# Reshaping a minibinder's interface with a YCII-related protein

The target is a YCII-related domain-containing protein from Bacteroidota.

Target sequence: MPHYMLKLVPCRPSFAQDMTDAERAVMMEHIAYWKPYLEDGTMIVFGPVADPAGAYGLGIVAVDSEEQAKQLMADDPASKINTYEYYPMRAVTKG

Starting binder: SSPKEKARNTPLDFFAEQAENLIQQLRQAESMEMLALLRNYYPWIKGNVEFLEKKGYDPEKVRRLYEQLAEIEREIERAERRLRQ

Backbone model:
Amino acid sequence: MPHYMLKLVPCRPSFAQDMTDAERAVMMEHIAYWKPYLEDGTMIVFGPVADPAGAYGLGIVAVDSEEQAKQLMADDPASKINTYEYYPMRAVTKG
Amino acid sequence: SSPKEKARNTPLDFFAEQAENLIQQLRQAESMEMLALLRNYYPWIKGNVEFLEKKGYDPEKVRRLYEQLAEIEREIERAERRLRQ
């Protein structure tokens, strides 16, 4: 099963420190959106990375196609306010 | 508790785990550089806990989260003292 690394880039560098209430509500929906995918194995792991060059969200998905990865990102409520980048990934998983 | 009530409390459980993991990492930090990276997560956790409190999530879980936030602050101070020697 192919894997893709998903990178959710915040709309501003200070996003994690100064989110508005509306933005926090979207990010709570974002967490809830991925939860069933964690449970069925589509999402391997996701969470924030505190990179000093700019914090971002990381996710690793196991899907059958690039089109499926794109659809998962498009359906994520966070796409309304933050921008996804994605890259093919060769993953070794615990199985 | 009911399935609807447990689902409503899932964000609180998520941040409780994040806070506990951060506390563990702060206790183990071996450099000022690592401490600086770890402390960057505190405003993110704190802001989300305050938001969840405002939205009316389970007050007992919110209270426990505020206790964890206070422990994070103490562990940052302890790590600063430990690493500046």
């Amino acid at each position: 099963m192919p894997h893709y690394m998903l990178k959710l880039v915040p709309c501003r560098p200070s996003f994690a420190q100064d989110m508005t209430d509306a933005e926090r509500a979207v990010m709570m929906e974002h967490i809830a959106y991925w939860k069933p995918y964690l449970e069925d194995g589509t999402m391997i792991v996701f969470g924030p990375v505190a990179d000093p060059a700019g914090a971002y969200g990381l996710g690793i998905v196991a899907v059958d196609s690039e089109e499926q990865a794109k659809q998962l990102m498009a359906d994520d409520p966070a796409s309304k306010i933050n921008t996804y980048e994605y890259y093919p990934m060769r993953a070794v998983t615990k199985g | 508790s009911s399935p609807k009530e447990k689902a409503r409390n899932t964000p609180l459980d998520f941040f409780a785990e994040q806070a506990e993991n951060l506390i563990q990492q702060l206790r183990q930090a071996e450099s000022m550089e690592m401490l600086a990276l770890l402390r960057n997560y505190y405003p993110w956790i704190k802001g989300n806990v305050e938001f969840l409190e405002k939205k009316g999530y389970d007050p007992e879980k919110v209270r426990r989260l505020y206790e964890q936030l206070a422990e994070i602050e103490r562990e940052i101070e302890r790590a600063e003292r430990r690493l500046r020697q």

All structures and binding outcomes here are computed predictions, and none has been measured in an experiment.

## The patch around target M28

Trial 1 makes the mutation F51L in the binder's second helix, and it is predicted to diminish binding sharply. In the starting design, F51 lies against target D21, R24, A25 and M28. With leucine there, the binder cannot be placed reliably on the target. Leucine is also hydrophobic, so the patch probably needs the breadth of the aromatic ring.

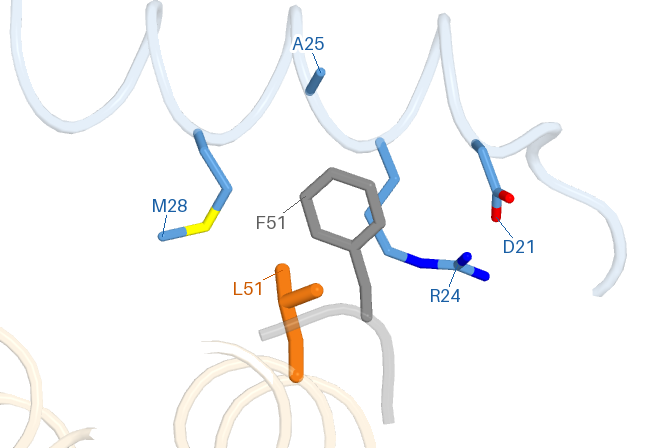
F51L beside target D21, R24, A25 and M28, with the old side chain in gray, the new one in orange and target residues in blue. Each close-up shows one of several predicted models, with close polar atoms joined by dashes; the text goes by what most predictions agree on, which may be fewer bonds.

Trial 2 pairs F51L with L52E and comes out far behind the incumbent, still the starting design, in the prediction. Binder L52 normally rests on target M28, but this variant has no dependable binding position. A charge seems ill suited to that methionine, though F51L alone is enough to account for the loss.

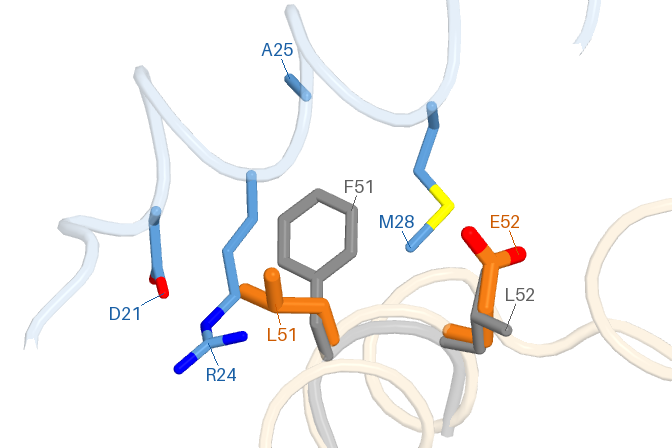
F51L and L52E, laid onto the earlier design's pose, with target D21, R24, A25 and M28.

Trial 3, P11R in the first helix, is predicted to diminish binding greatly. The compact proline sits against target M28, whereas the arginine variant finds no convincing fit. A long, charged side chain may be hard to accommodate there.

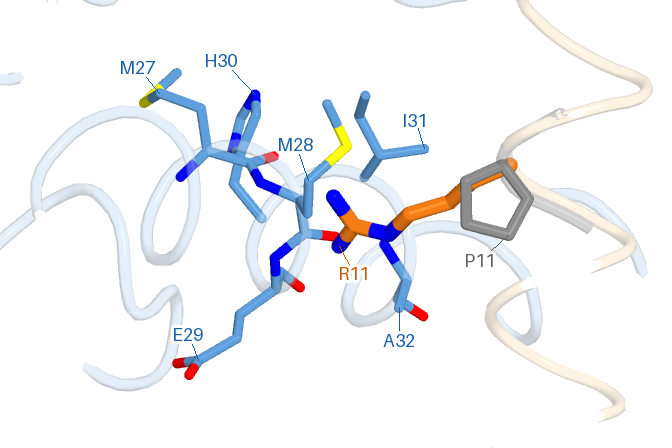
P11R, laid onto the earlier design's pose, with target M27, M28, E29, H30, I31 and A32.

## The strand and loop at target P48 and A50

Trial 4, Y41L in the second helix, is predicted to boost binding greatly. The tyrosine leans on target P48 and A50 and hydrogen-bonds to their backbone, while leucine keeps only the nonpolar contact with A50. Those losses do not explain the gain. Perhaps the smaller side chain lets the rest of the binder seat better. The Y41L design becomes the incumbent.

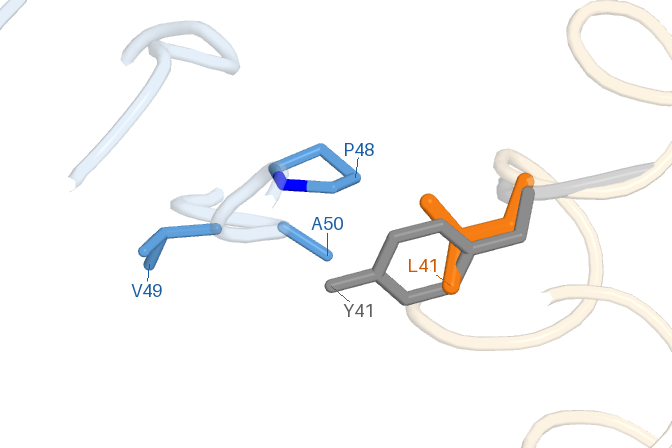
Y41L beside target P48, V49 and A50.

## The target helix from D21 to K35

Trial 5 combines T10Q and F51G, and it falls far behind in the prediction. In the incumbent, T10 on the first helix meets target I31, A32 and K35, and F51 covers its patch between target D21 and M28. The variant's placement is uncertain. Removing the ring is a likely cause, given trial 1, but the two effects cannot be separated.

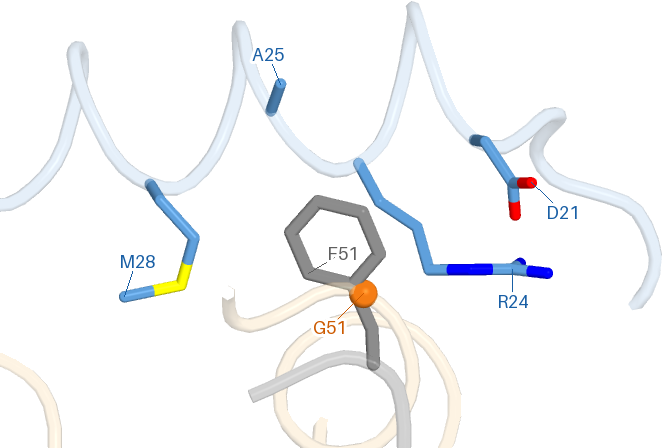
F51G beside target D21, R24, A25 and M28.

In trial 6, A7L and L52Y together are predicted to diminish binding severely. Beforehand, binder A7 just grazes target A32 and binder L52 touches target M28. Afterward, no trustworthy arrangement emerges. Both mutations add bulk, so crowding at either site is plausible.

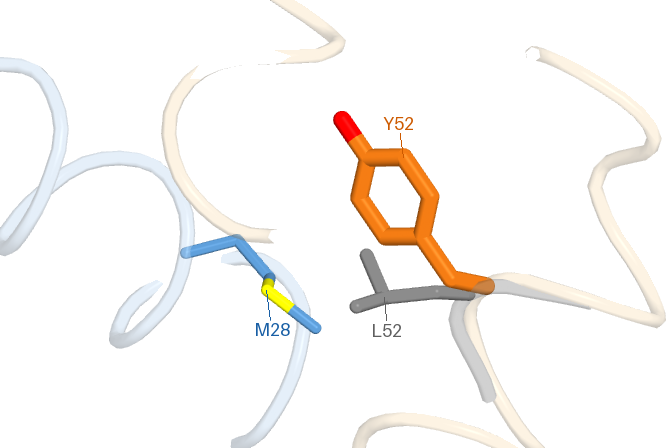
L52Y beside target M28.

Trial 7, N48S in the second helix, comes out level in the prediction. Serine keeps the hydrogen bond to target R24 but gives up the asparagine's contact with target M28. Elsewhere, binder L41 reaches target P48 and binder P43 reaches target Q17, which may compensate. The incumbent keeps N48.

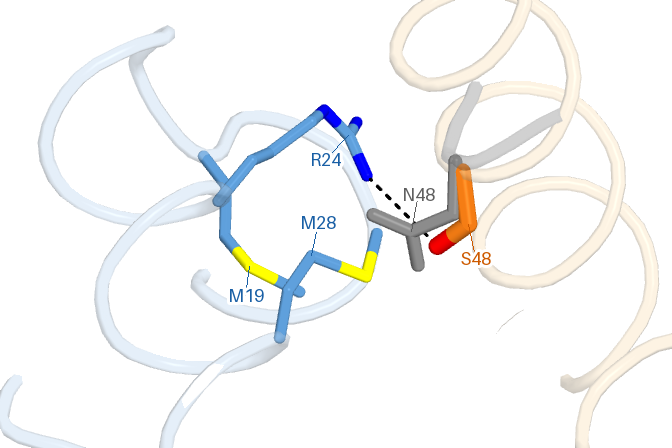
N48S beside target M19, R24 and M28.

Trial 8 introduces F14Y and F51S, and the prediction puts it far behind. Binder F14, on the first helix, nestles against target I31 and F46 in the incumbent, but the variant cannot be docked with any certainty. A hydroxyl may be unwelcome among those nonpolar neighbors, and serine cannot span the surface that binder F51 covers. Either mutation could be responsible.

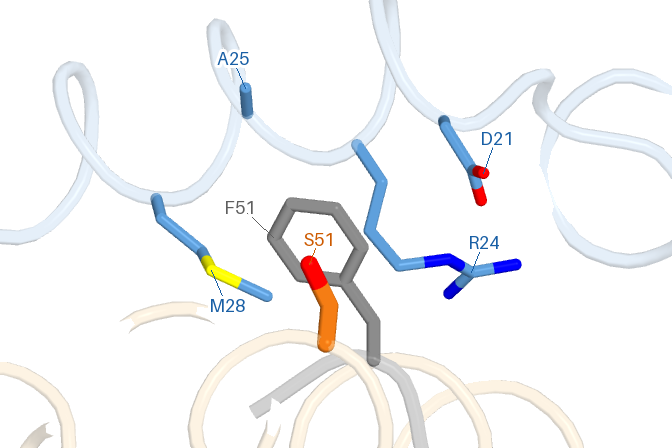
F51S beside target D21, R24, A25 and M28.

Trial 9, T10I, is predicted to boost binding. Isoleucine touches the same target residues as threonine: I31, A32 and K35. The benefit probably comes from a better chemical match, with hydrocarbon replacing a hydroxyl beside nonpolar side chains and the lysine's carbon stem. T10I joins Y41L in the incumbent.

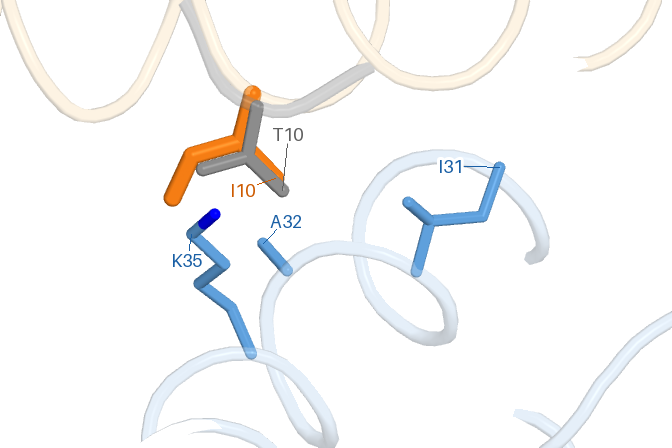
T10I beside target I31, A32 and K35.

With P11T, trial 10 comes out far behind in the prediction. Threonine still touches target M28, but neighboring binder I10 loses its hold on target I31 and A32. Together with P11R, this suggests that proline's constrained backbone helps position this stretch of the first helix.

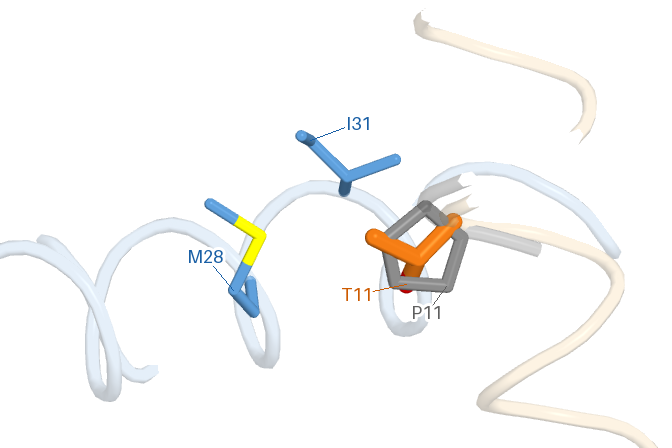
P11T beside target M28 and I31.

Trial 11, N48Q, is predicted to diminish binding sharply. Glutamine preserves the hydrogen bond to target R24 and the contact with target M28, and it also lies along R24. Binder W44 gains target M19, while binder I10 loses target I31. The longer side chain may nudge the binder out of its preferred position, so added contacts need not mean a better fit.

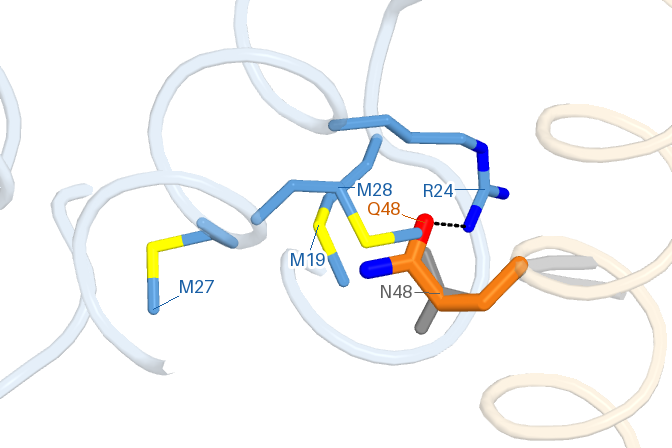
N48Q beside target M19, R24, M27 and M28.

## The rim of the interface

Trial 12 places G47D in the second helix and comes out behind in the prediction. Glycine only brushes target R24, and aspartate brushes target Q17 and R24 without forming a salt bridge. Meanwhile, binder W44 loses contact with target A16. The new side chain may disturb nearby packing while gaining little from its charge.

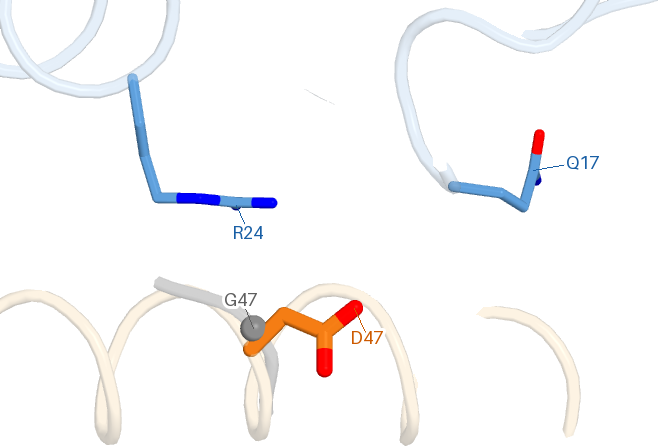
G47D beside target Q17 and R24.

Trial 13, K4E in the first helix, leaves predicted binding about the same. Neither side chain makes lasting contact with the target, which probably explains why reversing the charge matters so little. The mutation is not kept.

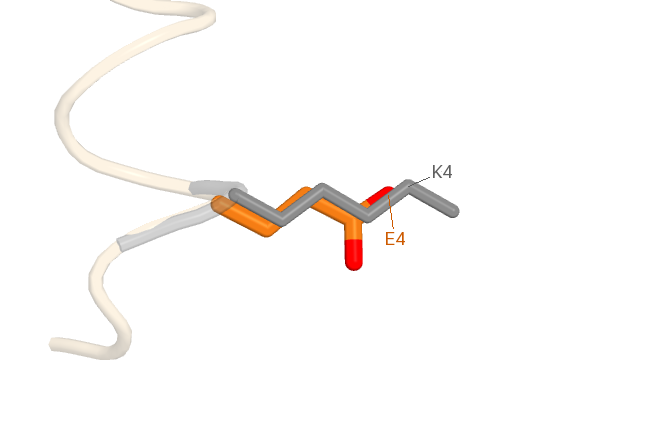
K4E, with no target residue near enough to be drawn.

Trial 14, N40G in the second helix, ties with the incumbent in the prediction. Both residues merely skim target Q17, so the asparagine side chain appears to contribute little. The incumbent stands.

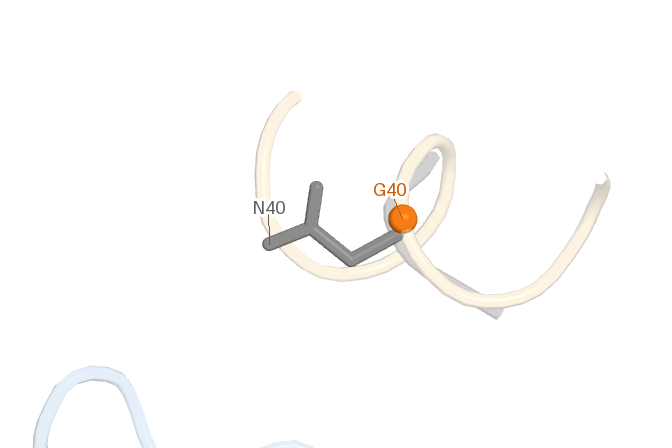
N40G, with no target residue near enough to be drawn.

## Contacts with target M28, A32 and P52

Trial 15 combines A7M and L52M, and it comes out ahead in the prediction. Binder A7 has no consistent contact in this incumbent, whereas M7 lightly touches target A32. Binder M52 rests on target M28, as the leucine did. Flexible methionine may adapt to that surface better than leucine, bulky tyrosine or charged glutamate, but neither mutation can be credited alone. Both enter the incumbent.

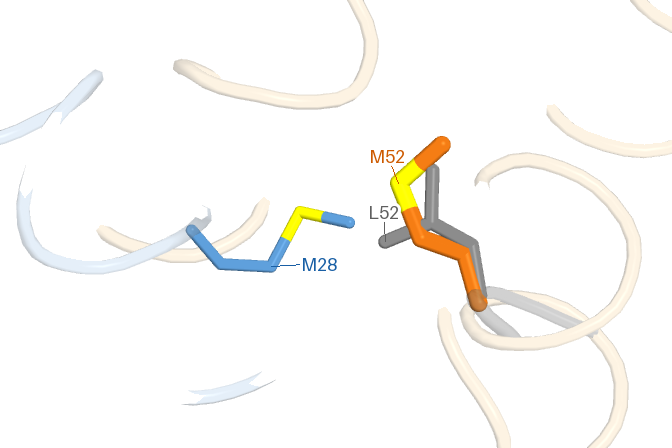
L52M beside target M28.

In trial 16, L37M with N48Q is predicted to diminish binding. Binder position 37, in the second helix, touches target P52 with either side chain. Binder Q48 retains the hydrogen bond to target R24 and extends its packing from target M28 to M19 and R24. Trial 11 makes glutamine the likelier cause, while the effect of L37M alone is unknown.

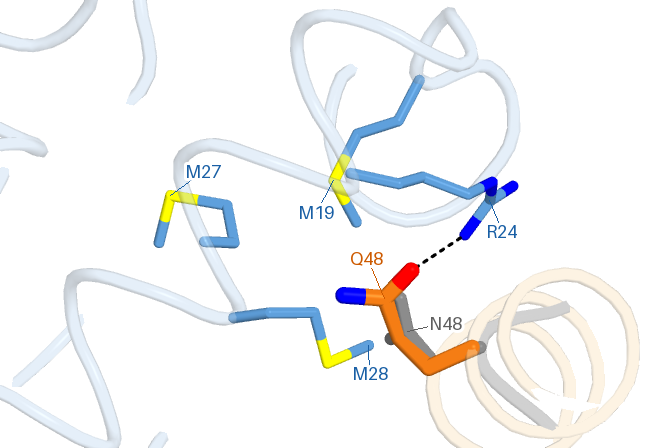
N48Q beside target M19, R24, M27 and M28.

Trial 17 applies N48S to the updated incumbent, and predicted binding is essentially unchanged. Serine again holds the hydrogen bond to target R24 and lets go of target M28, suggesting that this particular packing contact is dispensable. The binder retains N48.

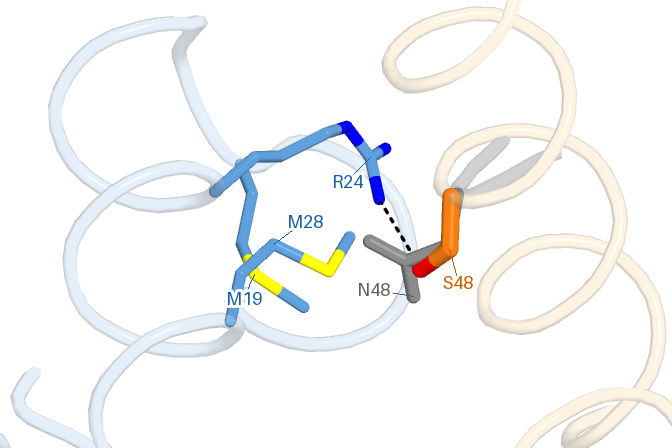
N48S beside target M19, R24 and M28.

## The whole interface

The best design carries A7M, T10I, Y41L and L52M. It comes out far ahead of the starting design in the prediction, with a confidently modelled interface.

Final binder: SSPKEKMRNIPLDFFAEQAENLIQQLRQAESMEMLALLRNLYPWIKGNVEFMEKKGYDPEKVRRLYEQLAEIEREIERAERRLRQ

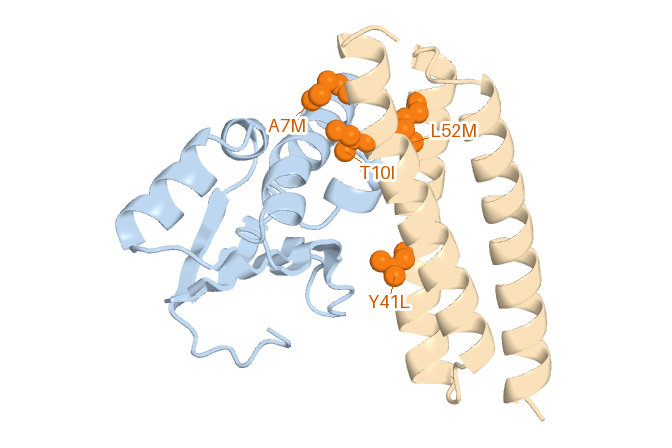
The final complex, with the target in pale blue, the binder in pale orange and side chains that differ from the start as orange spheres.

The predictions favor a largely nonpolar binder face against the target helix bearing M28 and I31. On the binder's first helix, that means hydrophobic I10, rigid P11 and the rings of F14 and F15, although neither ring is tested alone. On the second, it means aromatic F51 spanning target D21, R24, A25 and M28. Methionines at binder positions 7 and 52 are favored as a pair. Binder position 48 suits a short polar side chain, asparagine or serine, that hydrogen-bonds to target R24.

Beside target A50, the predictions prefer leucine to tyrosine at binder position 41, even at the cost of hydrogen bonds. Binder L37 on target P52, binder W44 on target A16 and P48, and the salt bridge from binder K54 to target D21 complete the interface, though no trial isolates their contributions.

The binder changes to avoid, according to the predictions, are shrinking F51, replacing P11, lengthening N48 to glutamine and putting aspartate at G47. Peripheral binder positions 4 and 40 tolerate the mutations tried but gain nothing from them.